Researcher: The target is a bacterial uroporphyrinogen decarboxylase (URO-D) domain-containing protein.

Target sequence: MLNHLPLVKPRPDLEKFISILAGEDRSSPAPLVEYLVDETVLRPIVTDLLGRAWVSEGFDRQSQQAYLDNFIAFWHRMGYDFVRFERALPFPVKRVMAPDTAAVTDRQRAWSEEHAGSIQTWEDFERYPWPKLEEMDFFPFEYISAHLPEGMGLLTSHAGGIFEHLSWIMSLEGLCLAVIENPGLVRAVSDEVGGLLTGFYRHVLGLDRVAALFGGDDMGFRTGTLVSPADLREYCLPWHQRLAAMAHQKGLPYFLHSCGQIEAIMADLISAVRIDGKHSFEDAIVPAEKFQAQYGERLAVLGGVDVHILAQSTPEGVRLRTRALIETCGRRGRFAVGSGNSIPSYVPAENYLAMVDEALDQR

Starting minibinder: MKFKDLDINSPKFQEELKERIEELKEELKKKGKEESKEIMKRADEFLERFEKLEKKAKEKGKDPRIIYNYGKYELYILYSFLDML

Backbone model:
Amino acid sequence: MLNHLPLVKPRPDLEKFISILAGEDRSSPAPLVEYLVDETVLRPIVTDLLGRAWVSEGFDRQSQQAYLDNFIAFWHRMGYDFVRFERALPFPVKRVMAPDTAAVTDRQRAWSEEHAGSIQTWEDFERYPWPKLEEMDFFPFEYISAHLPEGMGLLTSHAGGIFEHLSWIMSLEGLCLAVIENPGLVRAVSDEVGGLLTGFYRHVLGLDRVAALFGGDDMGFRTGTLVSPADLREYCLPWHQRLAAMAHQKGLPYFLHSCGQIEAIMADLISAVRIDGKHSFEDAIVPAEKFQAQYGERLAVLGGVDVHILAQSTPEGVRLRTRALIETCGRRGRFAVGSGNSIPSYVPAENYLAMVDEALDQR
Amino acid sequence: MKFKDLDINSPKFQEELKERIEELKEELKKKGKEESKEIMKRADEFLERFEKLEKKAKEKGKDPRIIYNYGKYELYILYSFLDML
């Protein structure tokens, strides 16, 4: 049973969203946030809840516009103060499968291909067809920026961060080997990725109503960082520092989504990179309440409803967890409520809706 | 099924990793599925590659702990395959 969704007269207030996360507004209720909503969840909401005809994004401007109109309507009618949107430069990588995205057999095959990597030698580097910024289709970003409903902003990023692209291009094993045997190659790859992402971000930061950078760079897993903290400091975090500085120069916050246990680099993220908020929490790793108790005076906390609860519980169970986060983290301030990661394809739409509707109840 | 976590600061990290791989292989044998054989083969191949990486780090005068985070991650991935059986 939905008490609020879909909103008939949404009243987004991006300025309030930002002021809450900055700790300047301590009296308003926690706003909604979300990182990604998989199309398998988003599409039925658009068609069945919002009553809109679905149009898949094609290569022509007309289908792009129709898709983006539905995308904007989703963020608007669900009660967000923003549209969150990302796309990637076309880095050619070998097919890569994470274990949580495919059947065991498919994951094993993709794993072997990931270990090979696209760049393992200087010859590979010289032949790698690096994407070109002038070939990037920025139309979707420009269209969203121009068509935001009144009161909304754009939270945006490149799809995939510095470390993610480095590790996808070289594979994780190849990266670990290269750090040992050929650190110059690692530097060259990370500098190419960083330079391209810098150019990408320079373009999107020039768009109207961009309100924050909110990108992802999954640097951790259940029990630690994917590579050593020293390697992250050497090859990846300096690029995050440059991107955060670019946002700050325009008076915008830099929010970071990074999965897993990244405690080993939190001091670097706060003091050197200067992130303004952290997204992505798993109850089994670090619940959002515990993270906020430790870091909430220095960082905004975004999200927190564990994806396992979203995937496996009932709508009532999801509402209870959402309410608990709002009562604890929302009371402390500098908090936006949403999923602890994203809304992947295996989260029932009714559970996602229950989370959002519960947050609206608490306002 | 959870496994006992590895400590990157343990002077016995390599021994502990080998122990976890053996435990994984025993659990895979209990499952008795066709996929178990492939997962066990990948676990053996991973351990062999990890040992080579560790040896290379030492030969280059680097602290072998630089690859322990990778070792922990790969073990986690292998156990996630087991959990799906």

Modeller: Every structure and every effect on binding described here comes from computation, not experiment.

Researcher: Judge the binder variant with p.Leu53Val and p.Tyr70Glu: does binding to the target drop?

Modeller: Yes, predicted binding drops sharply. In the parent, meaning the best design so far, Leu53 on helix 2 touches target Leu177. Binder Tyr70 on helix 3 lies against target Leu172, Glu173 and Cys176, hydrogen-bonding to Glu173. The variant has no reliable bound arrangement. A new glutamate may repel Glu173, but the edits' effects cannot be separated.

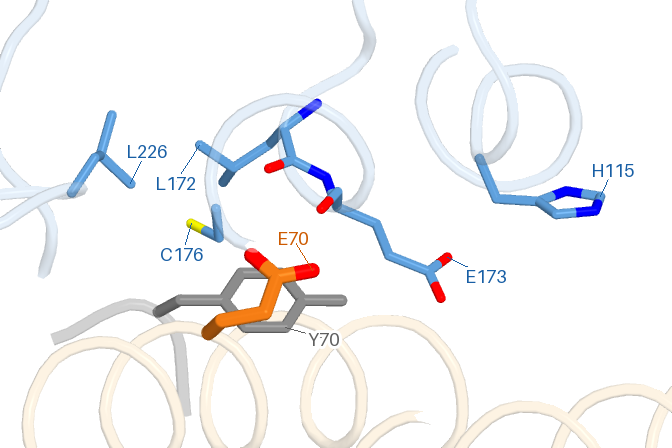
Binder p.Tyr70Glu, with the old side chain gray, the new one orange, and target residues including Leu172, Glu173 and Cys176 blue. Throughout, dashed lines are the polar contacts of just the one model drawn; the description keeps to bonds found in a majority of the models.

Researcher: Do p.Tyr73Glu and p.Ile77Asp make the association less stable?

Modeller: Yes, the modelled association becomes far less stable. On binder helix 3, Tyr73 nestles against target Leu172, Phe221 and Leu226, while Ile77 has no consistent partner. The variant cannot be placed with confidence. That hydrophobic patch probably suits a charge poorly, though either edit could be responsible.

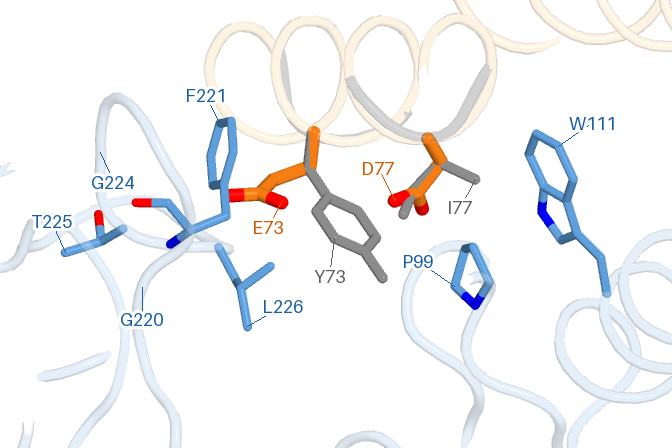
Binder p.Tyr73Glu and p.Ile77Asp, overlaid on the parent's pose, with target Trp111, Phe221 and Leu226.

Researcher: Assess whether p.Arg42Asp with p.Tyr70Leu damages binding.

Modeller: It does; predicted binding suffers badly. The parent's Arg42, on helix 2, rests against target Trp111. Aspartate shortens that side chain and reverses its charge, while leucine removes the binder's ring beside target Leu172 and Cys176. Either might matter, and no dependable complex emerges to distinguish them.

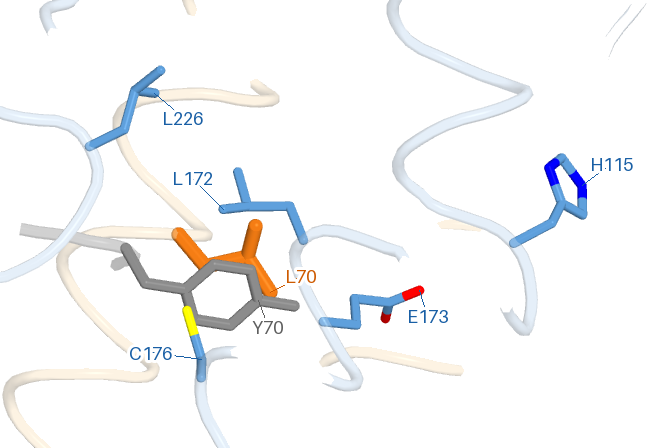
Binder p.Tyr70Leu with target Leu172, Glu173 and Cys176.

Researcher: Is binding worse or better with p.Arg49Lys and p.Lys72Gln?

Modeller: Neither; it is predicted to stay about the same. On binder helix 2, Lys49 preserves arginine's salt bridge to target Glu173. On helix 3, Gln72 still hydrogen-bonds to target Thr223, but gives up lysine's contacts with that residue's backbone and with Phe221. The retained polar interactions may suffice. Neither edit is kept.

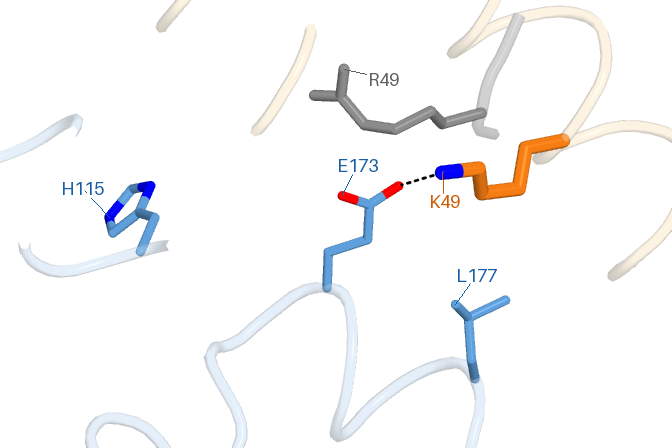
Binder p.Arg49Lys with target His115, Glu173 and Leu177.

Researcher: Does the variant with p.Arg42Phe and p.Tyr73Leu bind less well than the parent?

Modeller: Yes, much less well in the prediction, with no trustworthy placement. Leucine keeps binder position 73 hydrophobic, but may not fill the space by target Leu172, Phe221 and Leu226. Replacing the arginine beside target Trp111 could equally be to blame.

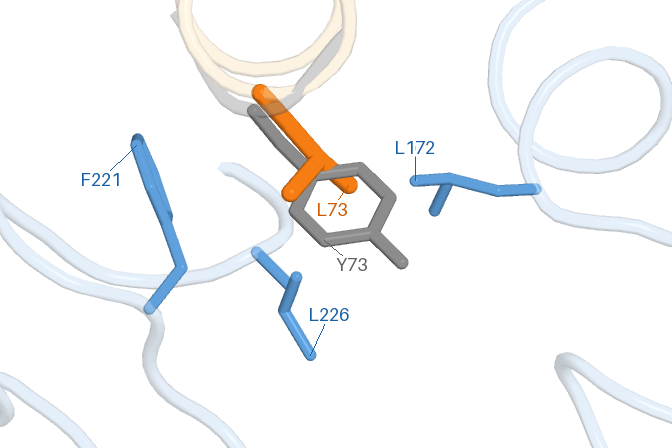
Binder p.Tyr73Leu with target Leu172, Phe221 and Leu226.

Researcher: Would p.Glu35Ile with p.Asn69Ile leave the design binding any differently?

Modeller: Yes, it is expected to bind more weakly. Binder position 35, on helix 2, makes no lasting target contact either way. Asn69, on helix 3, hydrogen-bonds to the backbone and side chain of target Thr225. Isoleucine touches target Val227 and Ser228 but cannot supply those bonds, which is the likelier cause.

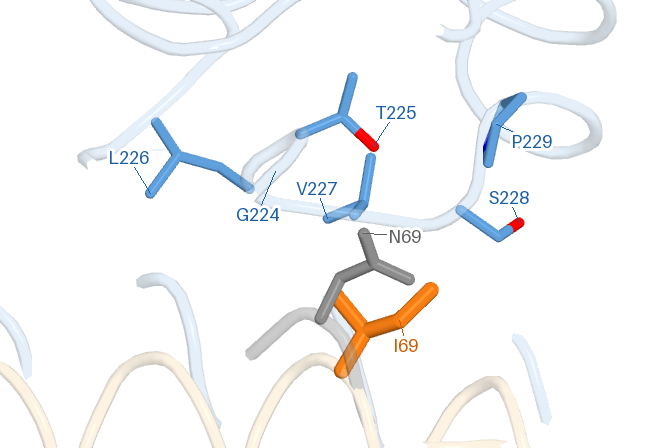
Binder p.Asn69Ile with target Thr225, Val227 and Ser228.

Researcher: Judge the p.Ile77Lys variant: does binding drop?

Modeller: No, predicted binding climbs a long way. Where isoleucine has no regular partner, binder Lys77 forms a salt bridge with Glu114 in a target loop. The binder also shifts, bringing its Arg42 to Glu114 and its Phe3 against target Thr223. Complementing that acidic residue plausibly drives the gain. This variant becomes the parent.

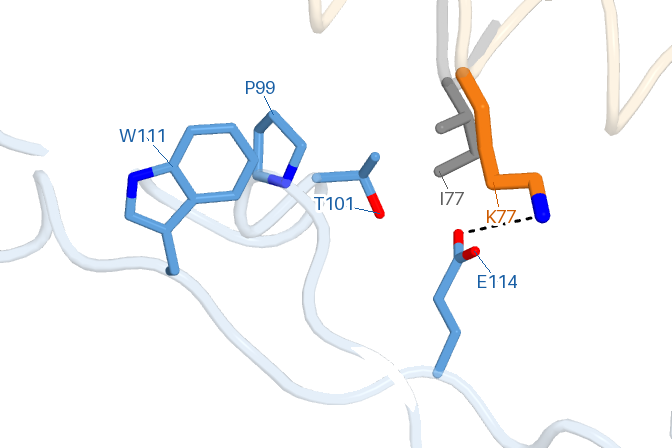
Binder p.Ile77Lys with target Pro99, Trp111 and Glu114.

Researcher: Does p.Asn69Pro make the association less stable?

Modeller: Yes, its computed stability falls. Proline keeps contact with target Val227 but loses Ser228 and the hydrogen bonds to Thr225. Binder Asp5 also lets go of target Thr223. The missing bonds probably matter, and proline may additionally strain helix 3.

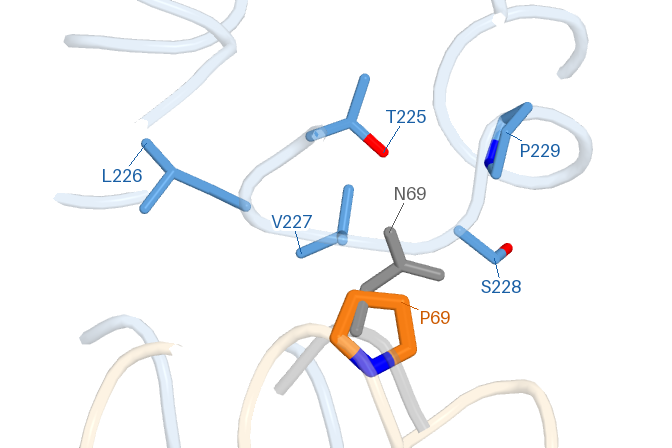
Binder p.Asn69Pro with target Thr225, Val227 and Ser228.

Researcher: Assess whether p.Asp5Ala with p.Leu53Phe damages binding.

Modeller: It does; modelled binding suffers heavily. In the binder's N-terminal loop, alanine loses Asp5's hydrogen bond and contact with target Thr223. The bulkier Phe53 still meets target Leu177 but trades Ile180 for Glu173, and binder Ile66 loses Ile180 too. The damage could come from either site.

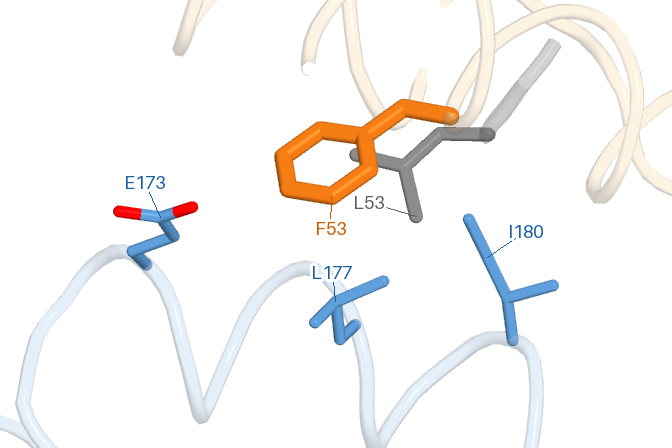
Binder p.Leu53Phe with target Glu173, Leu177 and Ile180.

Researcher: Is binding worse or better with p.Asn69Ser?

Modeller: Far worse, by prediction. Serine retains only the contact with target Val227. Although polar, it seems too short to reproduce asparagine's hydrogen bonds to target Thr225. Isoleucine and proline lose those bonds too, but the contacts don't explain why serine costs more.

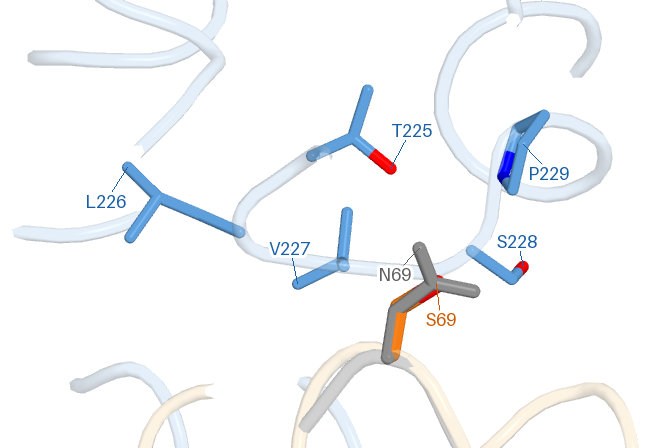
Binder p.Asn69Ser with target Thr225, Val227 and Ser228.

Researcher: Does the p.Tyr70Phe variant bind less well than the parent?

Modeller: Yes, it is predicted to bind less well. The ring still meets target Leu172, Glu173 and Cys176, and this parent already lacks the hydrogen bond from Tyr70 to Glu173. Binder Phe3 slips off target Thr223, but the local contacts don't reveal why the hydroxyl helps.

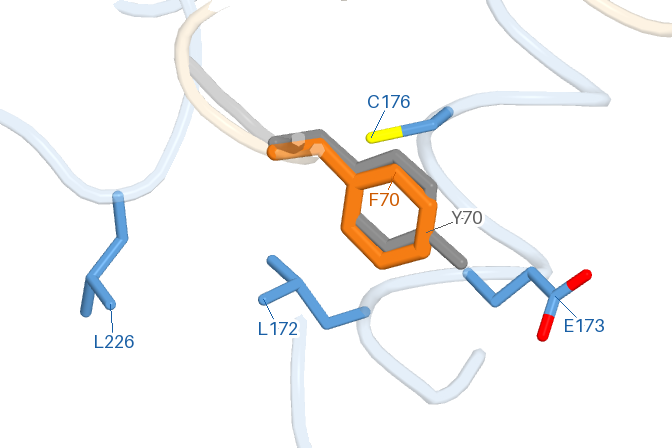
Binder p.Tyr70Phe with target Leu172, Glu173 and Cys176.

Researcher: Would p.Phe81Trp leave the design binding any differently?

Modeller: Yes, more weakly in the model. Either ring, late in binder helix 3, touches target Pro99. Binder Met84 gains target Arg109, while binder Phe3 loses target Thr223. The larger ring may nudge the binder out of position, though that is uncertain.

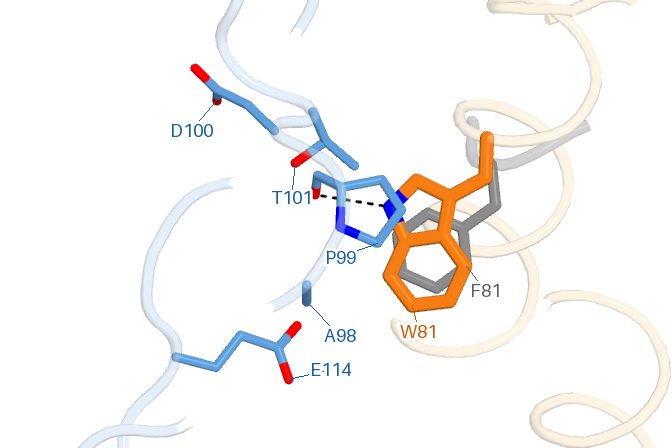
Binder p.Phe81Trp with target Pro99, Thr101 and Glu114.

Researcher: Judge the variant with p.Phe3Tyr and p.Lys60Tyr: does binding drop?

Modeller: No, predicted binding climbs. On binder helix 2, Lys60 only grazes target Ile180, whereas Tyr60 lies against Ile180 and Glu181. In the binder's loop, Tyr3 gives up phenylalanine's contact with target Thr223, while Met1 settles against target Arg222 and Thr223. A broad ring covering the target helix may help, but this trial isolates neither edit. Both pass into the parent.

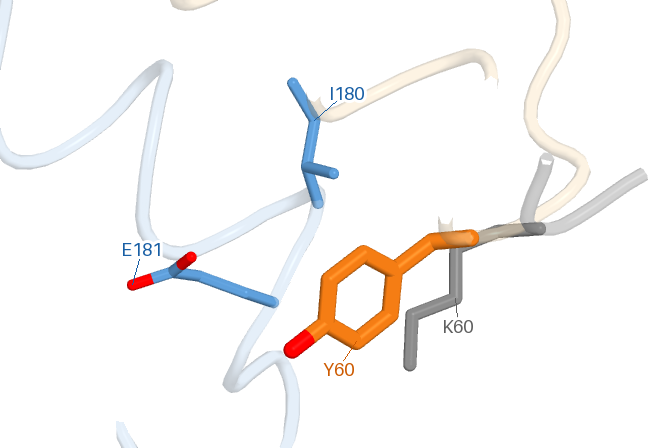
Binder p.Lys60Tyr with target Ile180 and Glu181.

Researcher: Does p.Asp5Pro make the association less stable?

Modeller: Yes, far less stable, as computed. Proline still touches target Thr223 but loses the hydrogen bond, and binder Met1 leaves target Arg222 and Thr223. Together with the alanine variant, this suggests that Asp5 anchors the binder's loop.

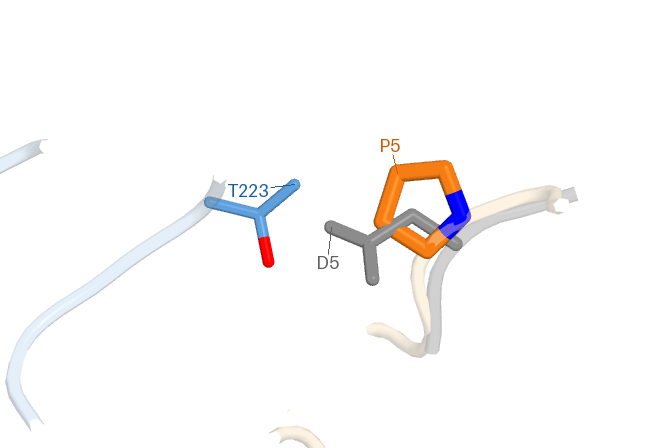
Binder p.Asp5Pro with target Thr223.

Researcher: Assess whether p.Phe81Tyr damages binding.

Modeller: It doesn't; predicted binding holds about steady. In this parent Phe81 leans on target Trp111, and tyrosine does likewise, its hydroxyl apparently adding little. Phenylalanine stays.

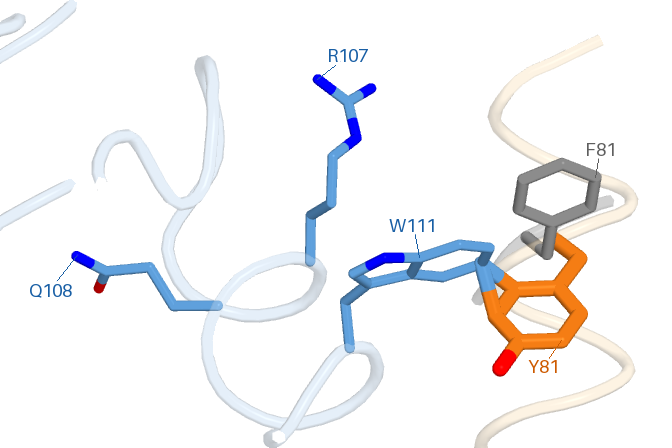
Binder p.Phe81Tyr with target Arg107, Gln108 and Trp111.

Researcher: Is binding worse or better with p.Lys72Tyr?

Modeller: Much worse, according to the prediction. Tyrosine spreads across target Phe221, Arg222 and Thr223 but loses lysine's hydrogen bond to the Thr223 backbone. Glutamine loses that bond without evident cost in an earlier paired trial, so crowding seems the better explanation. Despite new contacts elsewhere, binder Met1 leaves this target loop and binder Asp5 loses its hydrogen bond there.

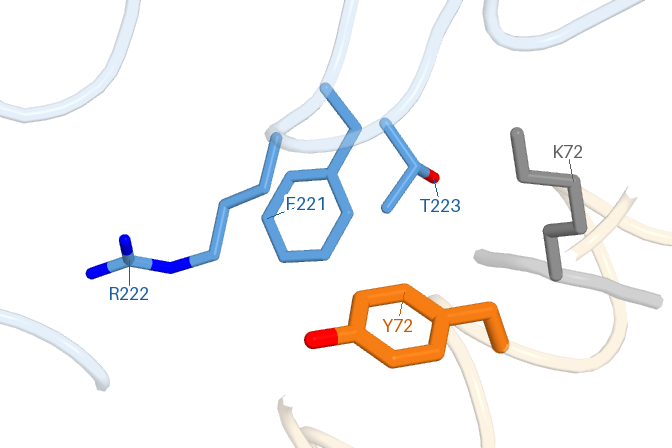
Binder p.Lys72Tyr with target Phe221, Arg222 and Thr223.

Researcher: Which design comes out best overall?

Modeller: The one carrying p.Phe3Tyr, p.Lys60Tyr and p.Ile77Lys. It is predicted to bind far better than the start, and its interface is modelled with confidence.

Final sequence: MKYKDLDINSPKFQEELKERIEELKEELKKKGKEESKEIMKRADEFLERFEKLEKKAKEYGKDPRIIYNYGKYELYKLYSFLDML

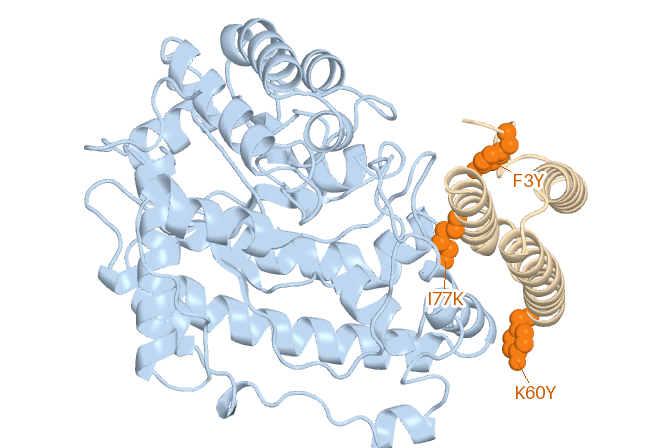
The whole final complex, with the target pale blue, the binder pale orange and side chains that differ from the start as orange spheres.

Researcher: What does this target want from a binder?

Modeller: The predictions favor positive charges facing its glutamates, most clearly binder Lys77 opposite target Glu114. Arginine or lysine at binder position 49 pairs with target Glu173, and binder Lys56 with target Glu181.

They also favor precise hydrogen bonds to a target loop: binder Asn69 to Thr225, and binder Asp5 to Thr223, with a slender polar residue such as lysine at binder position 72.

Aromatic rings cover the hydrophobic surfaces. Binder Tyr70 meets target Leu172 and Cys176, and phenylalanine or tyrosine at 81 meets target Trp111. Paired edits give more tentative support to binder Tyr73 against target Phe221 and Leu226, binder Tyr60 against target Ile180, and keeping binder Arg42 and Leu53.

On the binder, the predictions argue against sacrificing the hydrogen bonds at 5 and 69, removing the Tyr70 hydroxyl, or placing tyrosine at 72 or tryptophan at 81. Acidic replacements at 42, 70, 73 and 77 also look unfavorable, though none appears alone.